# A nanobody against an HTH cro/C1-type protein

A helical threonine marks the spot where the nanobody's CDR1, CDR2 and CDR3 loops converge on its target, an HTH cro/C1-type domain-containing protein from Enterobacterales. All structures here, and the effect of every mutation, are computed rather than measured.

Target sequence: MKRSHDTVIINHRLINRQGNTVIGKRLRLARVNVGLTQAELGRQAGIDEESAGARVSQYEKETHAPDFKLVCRFAAVLDVPEAYFYAVDDDLATLILQYHRYKKNNPNSTLLITPQ

Starting nanobody: EVQLVESGGGLVQPGGSLTLSCAASGSSISTYYMAWYRQAPGKKRELVAGILSNGFILYMDSVKGRFTISRDNAKNSVYLQMNSLRAEDTAVYYCAATDVRYGGRGPKYWGQGTLVTVSS

Predicted starting complex, target first:
């Protein structure tokens, strides 16, 4: 079975080199953070009320992918940058969120980012 | 479960220096985004400095060049060296930990805070 194929090909045992998408993970984490149900998120993002919960569930499970316009609406509802949904690296995702939160509270200031 | 304990706060004159320490227990912080926040009376808690698990460092604009964050994973500790202190740095300083694998939530663990007072 080639379930481990992506780890073998890249062969960094600690790092998965397969090009996995993370939209579902990011969507669920951001939604839970603001306390919305799947149906509430879908409705606020402009999905028809009758299918809102089911469609968000499908996006979080990654059985379907939202188009970029819908991702932008999710980002607006969840108050995160669109880039957050595409950052596979957890450290990069964290940096994106910290920058966003900092700029909201400090719109005329800069945030210094530096390697140690 | 991670417990965070800050120390090193106190009264210092403008232009002075302090080193804050954050000792973690319960679990290793090596995979966590560690940060210092501060809250002055009547103000919102604000990020001061953060250090990502990959070593990248963030500083708010008003402290760049004066404050230095560092981590020592072997001691399970994070430090904030504060130099050239000003009256506006007066606040309660908090250490916070975020598990980057589950980003999207804010810090999971907070310390109780240590008071820094900068006054003549």
């Amino acid at each position: 079975m080639k379930r481990s194929h992506d780890t073998v090909i890249i062969n960094h045992r600690l790092i998965n080199r397969q090009g996995n998408t993370v939209i579902g993970k990011r969507l669920r984490l951001a939604r839970v953070n603001v306390g919305l149900t799947q149906a509430e998120l879908g409705r606020q993002a402009g999905i028809d009320e009758e299918s809102a919960g089911a469609r968000v569930s499908q996006y979080e499970k990654e059985t379907h992918a939202p188009d970029f316009k819908l991702v932008c609406r999710f980002a607006a509802v969840l108050d995160v940058p669109e880039a957050y949904f595409y950052a596979v690296d957890d450290d990069l995702a964290t940096l994106i969120l910290q920058y966003h939160r900092y700029k909201k509270n400090n719109p005329n200031s800069t945030l210094l980012i530096t390697p140690q | 479960e991670v417990q965070l304990v800050e120390s090193g706060g106190g009264l210092v004159q403008p232009g002075g220096s302090l080193t804050l320490s954050c000792a973690a227990s319960g679990s290793s912080i090596s995979t966590y985004y560690m940060a210092w926040y501060r809250q002055a009376p009547g103000k919102k808690r604000e990020l001061v400095a953060g250090i990502l698990s990959n070593g990248f460092i963030l500083y708010m604009d008003s402290v760049k060049g004066r404050f230095t964050i560092s981590r020592d994973n072997a001691k399970n500790s994070v430090y904030l060296q504060m130099n050239s202190l000003r009256a506006e740095d007066t606040a309660v300083y908090y250490c916070a930990a975020t598990d980057v694998r589950y980003g999207g939530r804010g810090p999971k663990y907070w310390g109780q805070g240590t008071l820094v007072t900068v006054s003549s």

Numbering is sequential along each chain. Each mutant is made from and compared with the working design, the best sequence so far.

## The CDR2 strand and CDR1

I57A shortens binder I57, which pairs backbones with target T114 and packs against T114 and Q116. Which is predicted to bind more tightly, the mutant or the working design? The working design. The mutant has no reliable pose, perhaps because alanine offers too little surface to support the pairing.

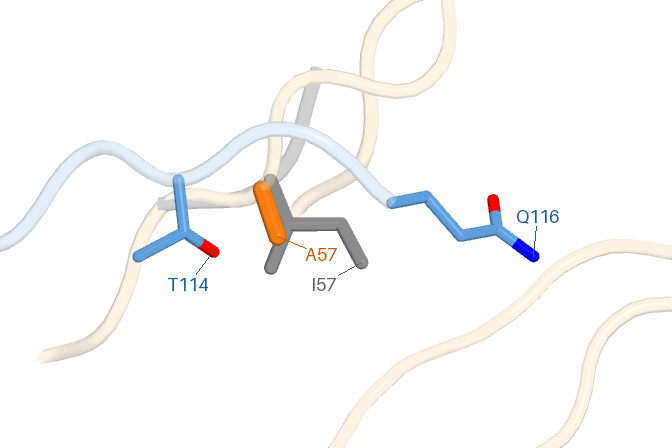
I57A beside target T114 and Q116, with the old side chain gray, the new one orange and target residues blue. Each close-up shows one of several predicted models, with close polar atoms joined by dashes; the discussion ignores those that don't recur across predictions.

Y33T replaces the CDR1 ring that lies on target T94 and Q98. Is this bad news for binding? Yes, the prediction worsens. The binder's placement becomes uncertain; threonine probably cannot cover the helix as a ring does.

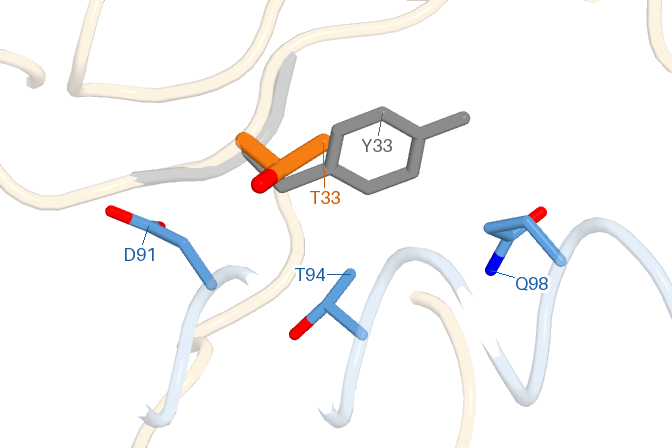
Y33T laid onto the earlier pose, with target D91, T94 and Q98.

## CDR3 and the helices

Y102T changes binder Y102, which only grazes target L29. Does predicted binding drop? No, it holds steady. Threonine packs against L29, suggesting that this contact needs no ring. The working design keeps its tyrosine.

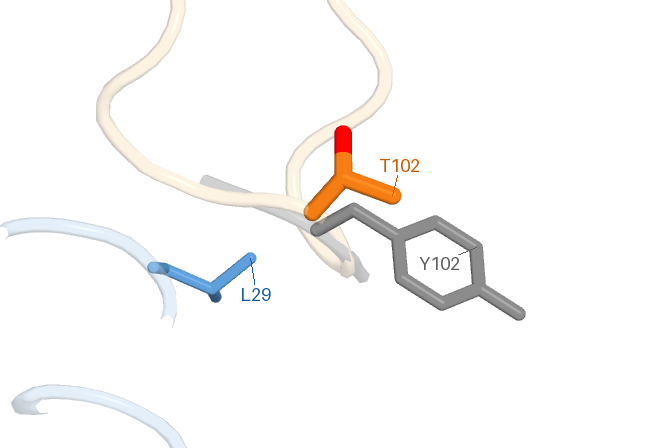
Y102T beside target L29.

G103Y puts a ring on binder G103, which has no consistent target contact. Does this compromise recognition? Yes, predicted recognition suffers. No dependable pose emerges, and the loop may need glycine's small size or backbone freedom.

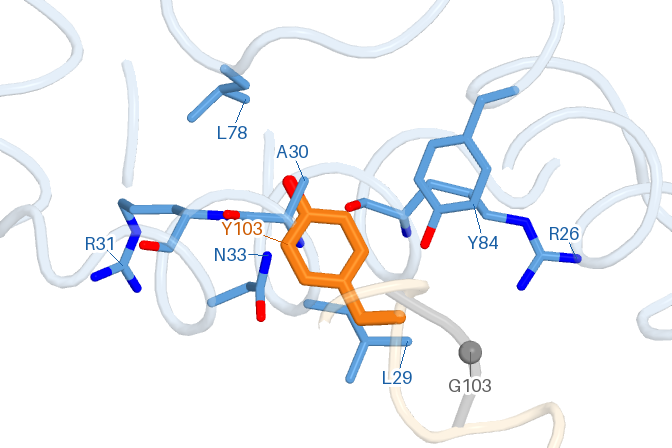
G103Y laid onto the earlier pose, with target residues including L29, N33 and Y84.

Y102F removes the hydroxyl from the binder tyrosine that brushes target L29. Is the mutant a worse binder? No, it is expected to bind about the same and is not kept. Phenylalanine rests on L29, so the hydroxyl seems dispensable.

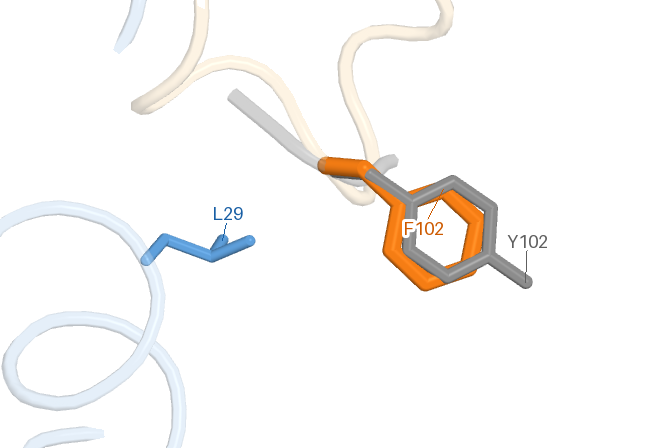
Y102F beside target L29.

V100N puts an amide where binder V100 packs against target D90 and T94. Which version has the tighter predicted binding? The working design. The mutant cannot be placed with confidence. Burying asparagine probably costs hydrogen bonds to water, a price valine does not pay.

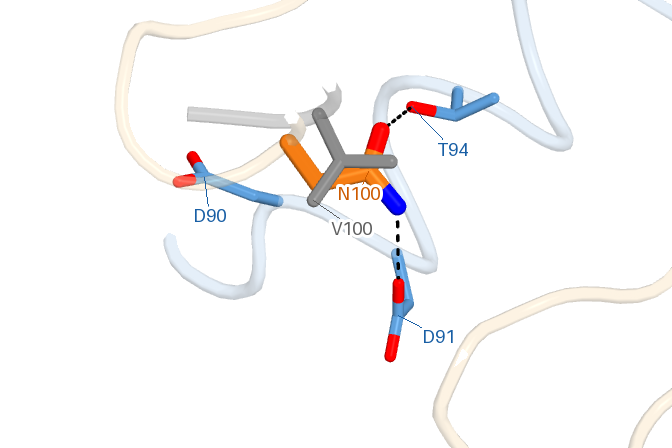
V100N with target D90, D91 and T94.

## CDR2 and the target's C-terminal end

G55H adds a side chain to binder G55, whose backbone hydrogen-bonds to that of target Q116. Is that bad news? Yes, computed binding weakens. The pose is unresolved, possibly because this turn needs a shape that glycine adopts more easily.

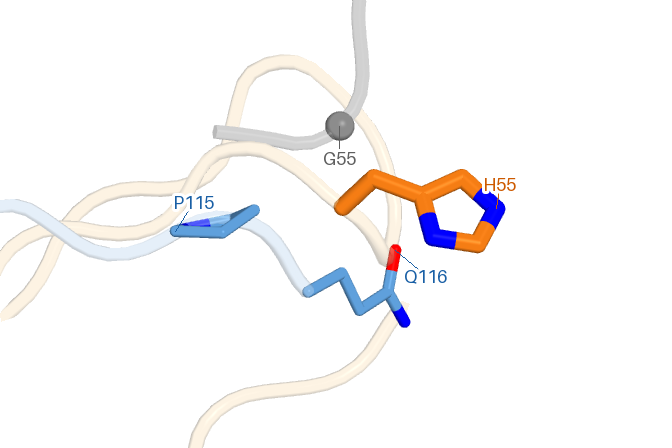
G55H laid onto the earlier pose, with target P115 and Q116.

L58Y enlarges binder L58, which nestles against target L95, Q98 and L111. Does predicted binding fall? Yes, it falls. No trustworthy complex results, and tyrosine may be too bulky for this space between helix and strand.

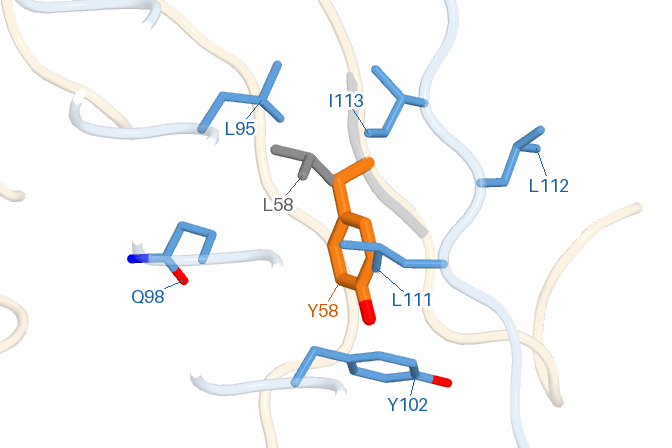
L58Y laid onto the earlier pose, with target residues including L95, Q98 and L111.

## The helical face

Y33S puts serine in place of the binder ring covering target T94 and Q98. Is recognition compromised? Yes, according to the prediction. As with threonine, the pose is uncertain, suggesting that a hydroxyl cannot stand in for the ring.

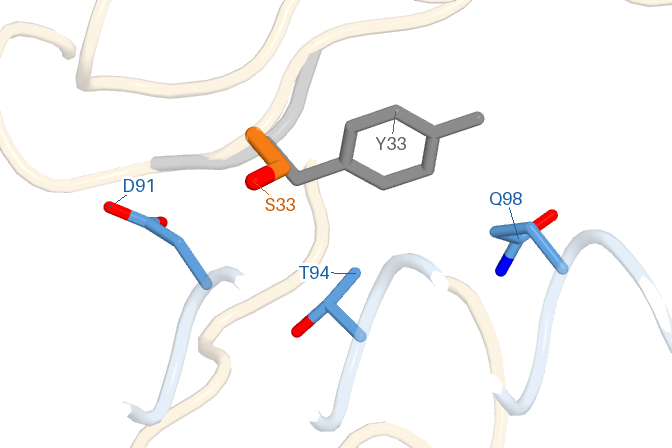
Y33S laid onto the earlier pose, with target D91, T94 and Q98.

G103F replaces binder G103, still without a steady target partner. Is this mutant a worse binder than the working design? Yes, it is modelled as worse, with no reliable placement. Tyrosine behaves alike, so bulk or lost flexibility is the likely cause.

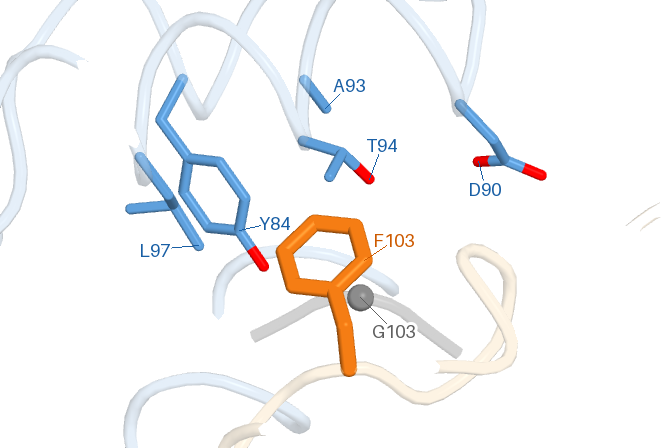
G103F with target Y84, D90, A93, T94 and L97.

## The strand pairing and the base of CDR3

I57L moves the branch point of binder I57, which lies against target T114 and Q116. Which is expected to bind more tightly? The mutant, which becomes the working design. Leucine keeps the packing and the backbone bond to T114, while binder G104 loses its backbone bond to target N33. Leucine may fit more comfortably, but the contacts do not explain the gain.

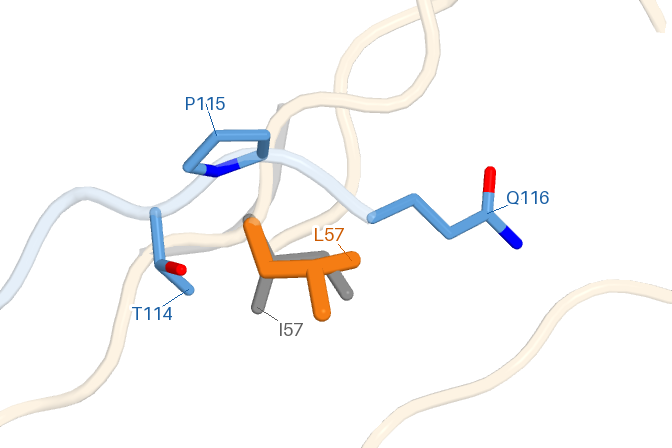
I57L with target T114, P115 and Q116.

K108F swaps binder K108, which makes no lasting target contact, for an uncharged ring. Is this bad news for predicted binding? No, it is good news, and the mutation is carried forward. F108 only skims target Q98, so the benefit may be indirect. Binder S53 and N54 gain backbone hydrogen bonds to target D91, as does binder G103 to target Y84. Meanwhile, binder L58 leaves target Q98, binder Y102 eases off target L29, and binder D61 loses its backbone bond to target Y102.

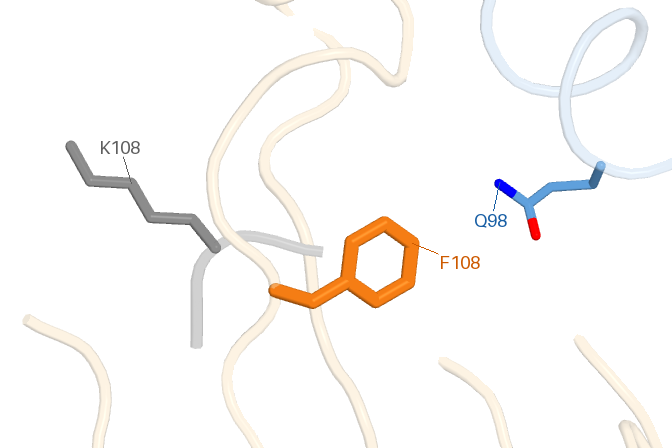
K108F beside target Q98.

L57A trims the binder leucine lying on target T114 and Q116. Does computed binding drop? Yes, it drops. The backbone bond to T114 survives and binder G55 regains its bond to Q116, but the side-chain packing disappears. Backbone pairing apparently cannot make up for it.

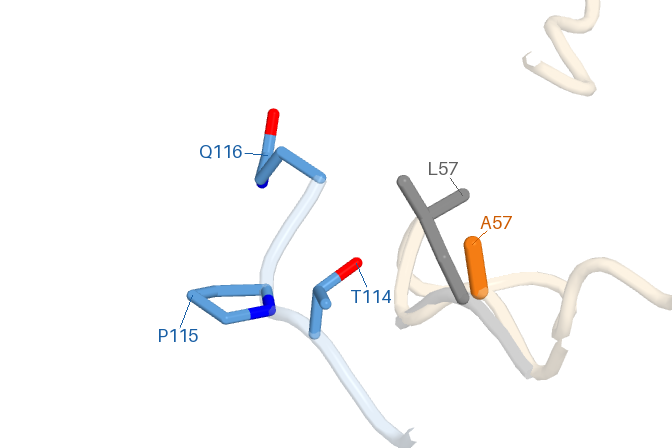
L57A with target T114, P115 and Q116.

F56E puts a negative charge where binder F56 rests on target P115. Does it compromise recognition? Yes, predicted recognition is far worse. Glutamate finds no steady contact and the binder adopts a different pose, probably because a carboxylate is a poor partner for proline's nonpolar ring.

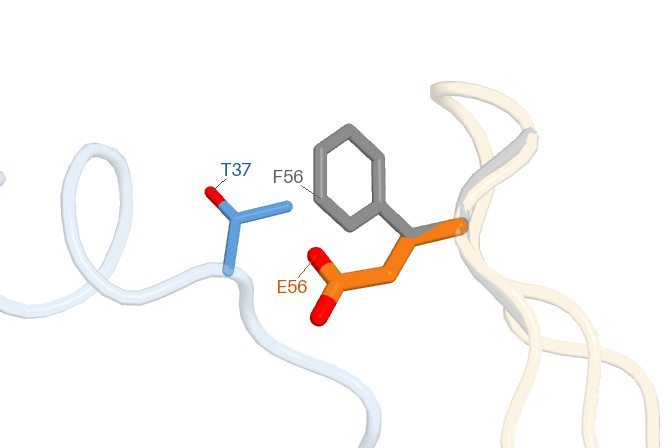
F56E with target T37, the old binder laid onto the new pose.

## Around target T94 and L95

Y33F removes only the hydroxyl from the binder ring on target T94 and Q98. Is the mutant a worse binder? No, it is predicted to bind about equally, and tyrosine stays. Phenylalanine keeps the same packing, so the ring seems to be what matters. Elsewhere, binder Y37 bonds to target Q98 and binder Y102 settles on target L29, while binder Y59 stops packing against target L112 and binder G103 loses its bond to target Y84.

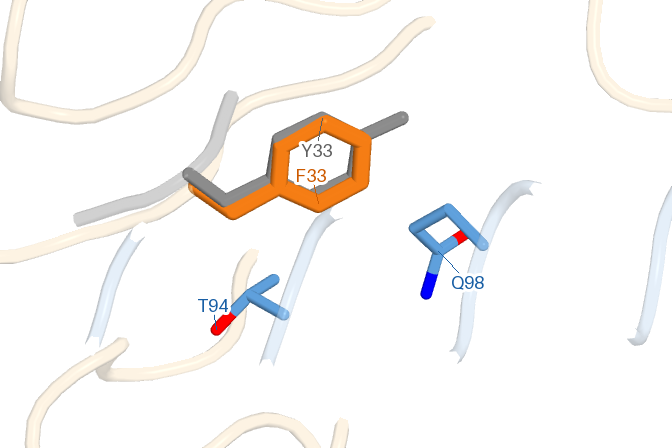
Y33F with target T94 and Q98.

L58I reshapes the binder leucine touching target L95 and L111. Which has the tighter modelled binding? The working design. Isoleucine keeps those partners and binder Y37 gains a hydrogen bond to target Q98, so the contacts leave the loss unexplained. Taken with L58Y, it suggests a preference for leucine's particular shape.

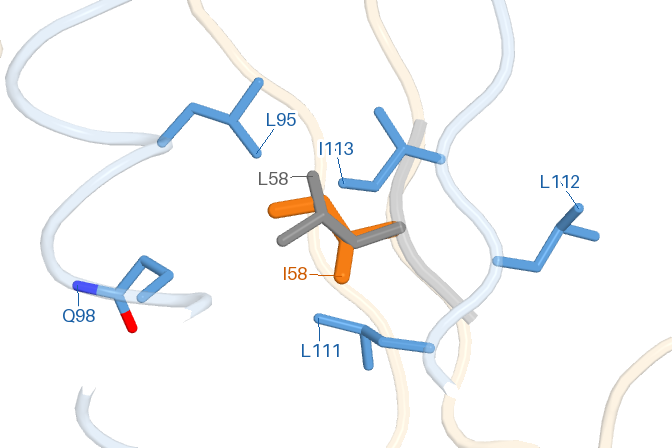
L58I with target residues including L95, Q98 and L111.

L52Y enlarges binder L52, now seated against target D91, T94 and L95. Is this bad news? Yes, predicted binding is far weaker. No credible pose remains, probably because the ring has too little room against the helix.

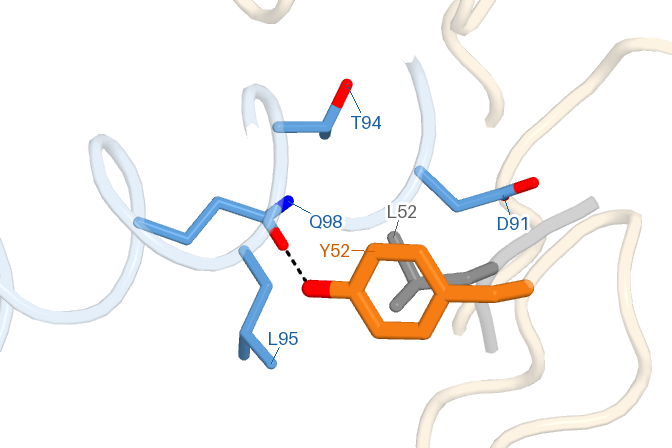
L52Y with target D91, T94, L95 and Q98.

## CDR3 near target L29

R105S shortens binder R105, which lies against target L29, A30, N33 and L97, hydrogen-bonds to N33 and sits near the positive charge of target R101. Does predicted binding drop? No, it climbs, and the mutation joins the working design. Serine keeps the L29 contact and hydrogen-bonds to target Y84. Binder Y102 now packs against L29, and the backbone of binder G104 bonds to target R101. Relief of charge repulsion, along with these new interactions, plausibly outweighs the lost contacts.

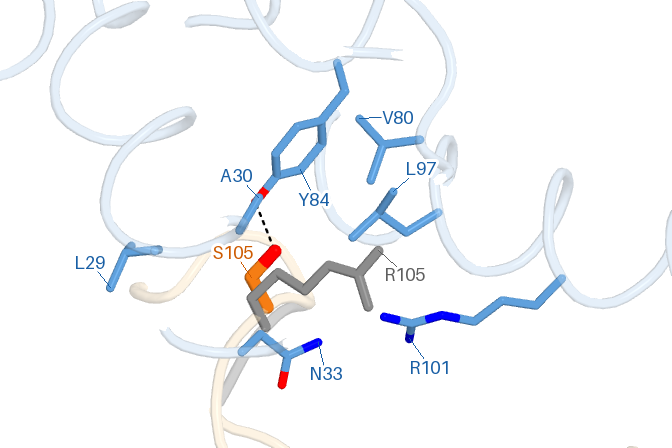
R105S with target residues including L29, N33, Y84 and R101.

## CDR2 near target P115

F56I replaces the binder ring on target P115 with a branched nonpolar side chain. Is recognition compromised? No, it is predicted to be about the same, and phenylalanine stays. Isoleucine lightly brushes target I113 and T114. Set beside F56E, this suggests that nonpolar character matters more than the ring.

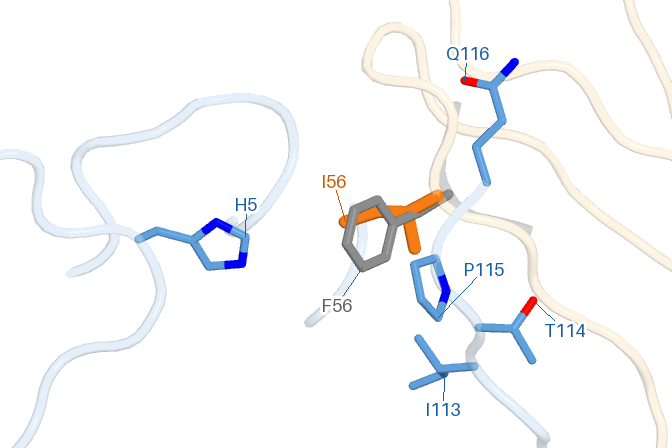
F56I with target residues including I113, T114 and P115.

## The whole interface

The best design of the series carries I57L+R105S+K108F and is predicted to bind far better than the start.

Final nanobody: EVQLVESGGGLVQPGGSLTLSCAASGSSISTYYMAWYRQAPGKKRELVAGILSNGFLLYMDSVKGRFTISRDNAKNSVYLQMNSLRAEDTAVYYCAATDVRYGGSGPFYWGQGTLVTVSS

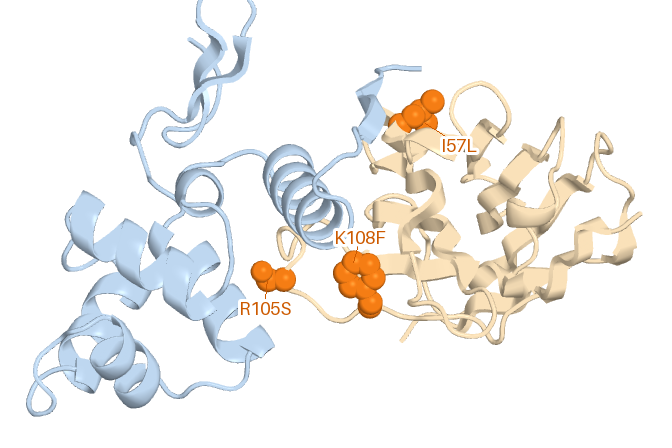
The final complex, with the target pale blue, the binder pale orange and the side chains of I57L+R105S+K108F as orange spheres.

Along the target's strand, the predictions favor backbone pairing of binder L57 and Y59 with target T114 and L112, supported by nonpolar side chains. Leucine fares best among the residues tried at binder positions 57 and 58, while 56 accepts phenylalanine or isoleucine.

Around target T94, they favor an aromatic ring at binder position 33, leucine at 52 and valine at 100. Further along CDR3, serine is preferred to arginine at 105, near target R101, and phenylalanine to lysine at 108. Binder position 102 tolerates tyrosine, phenylalanine or threonine.

The binder changes they disfavor are rings in place of G55, G103, L52 or L58, small side chains at 33 or 57, isoleucine at 58, asparagine at 100 and glutamate at 56.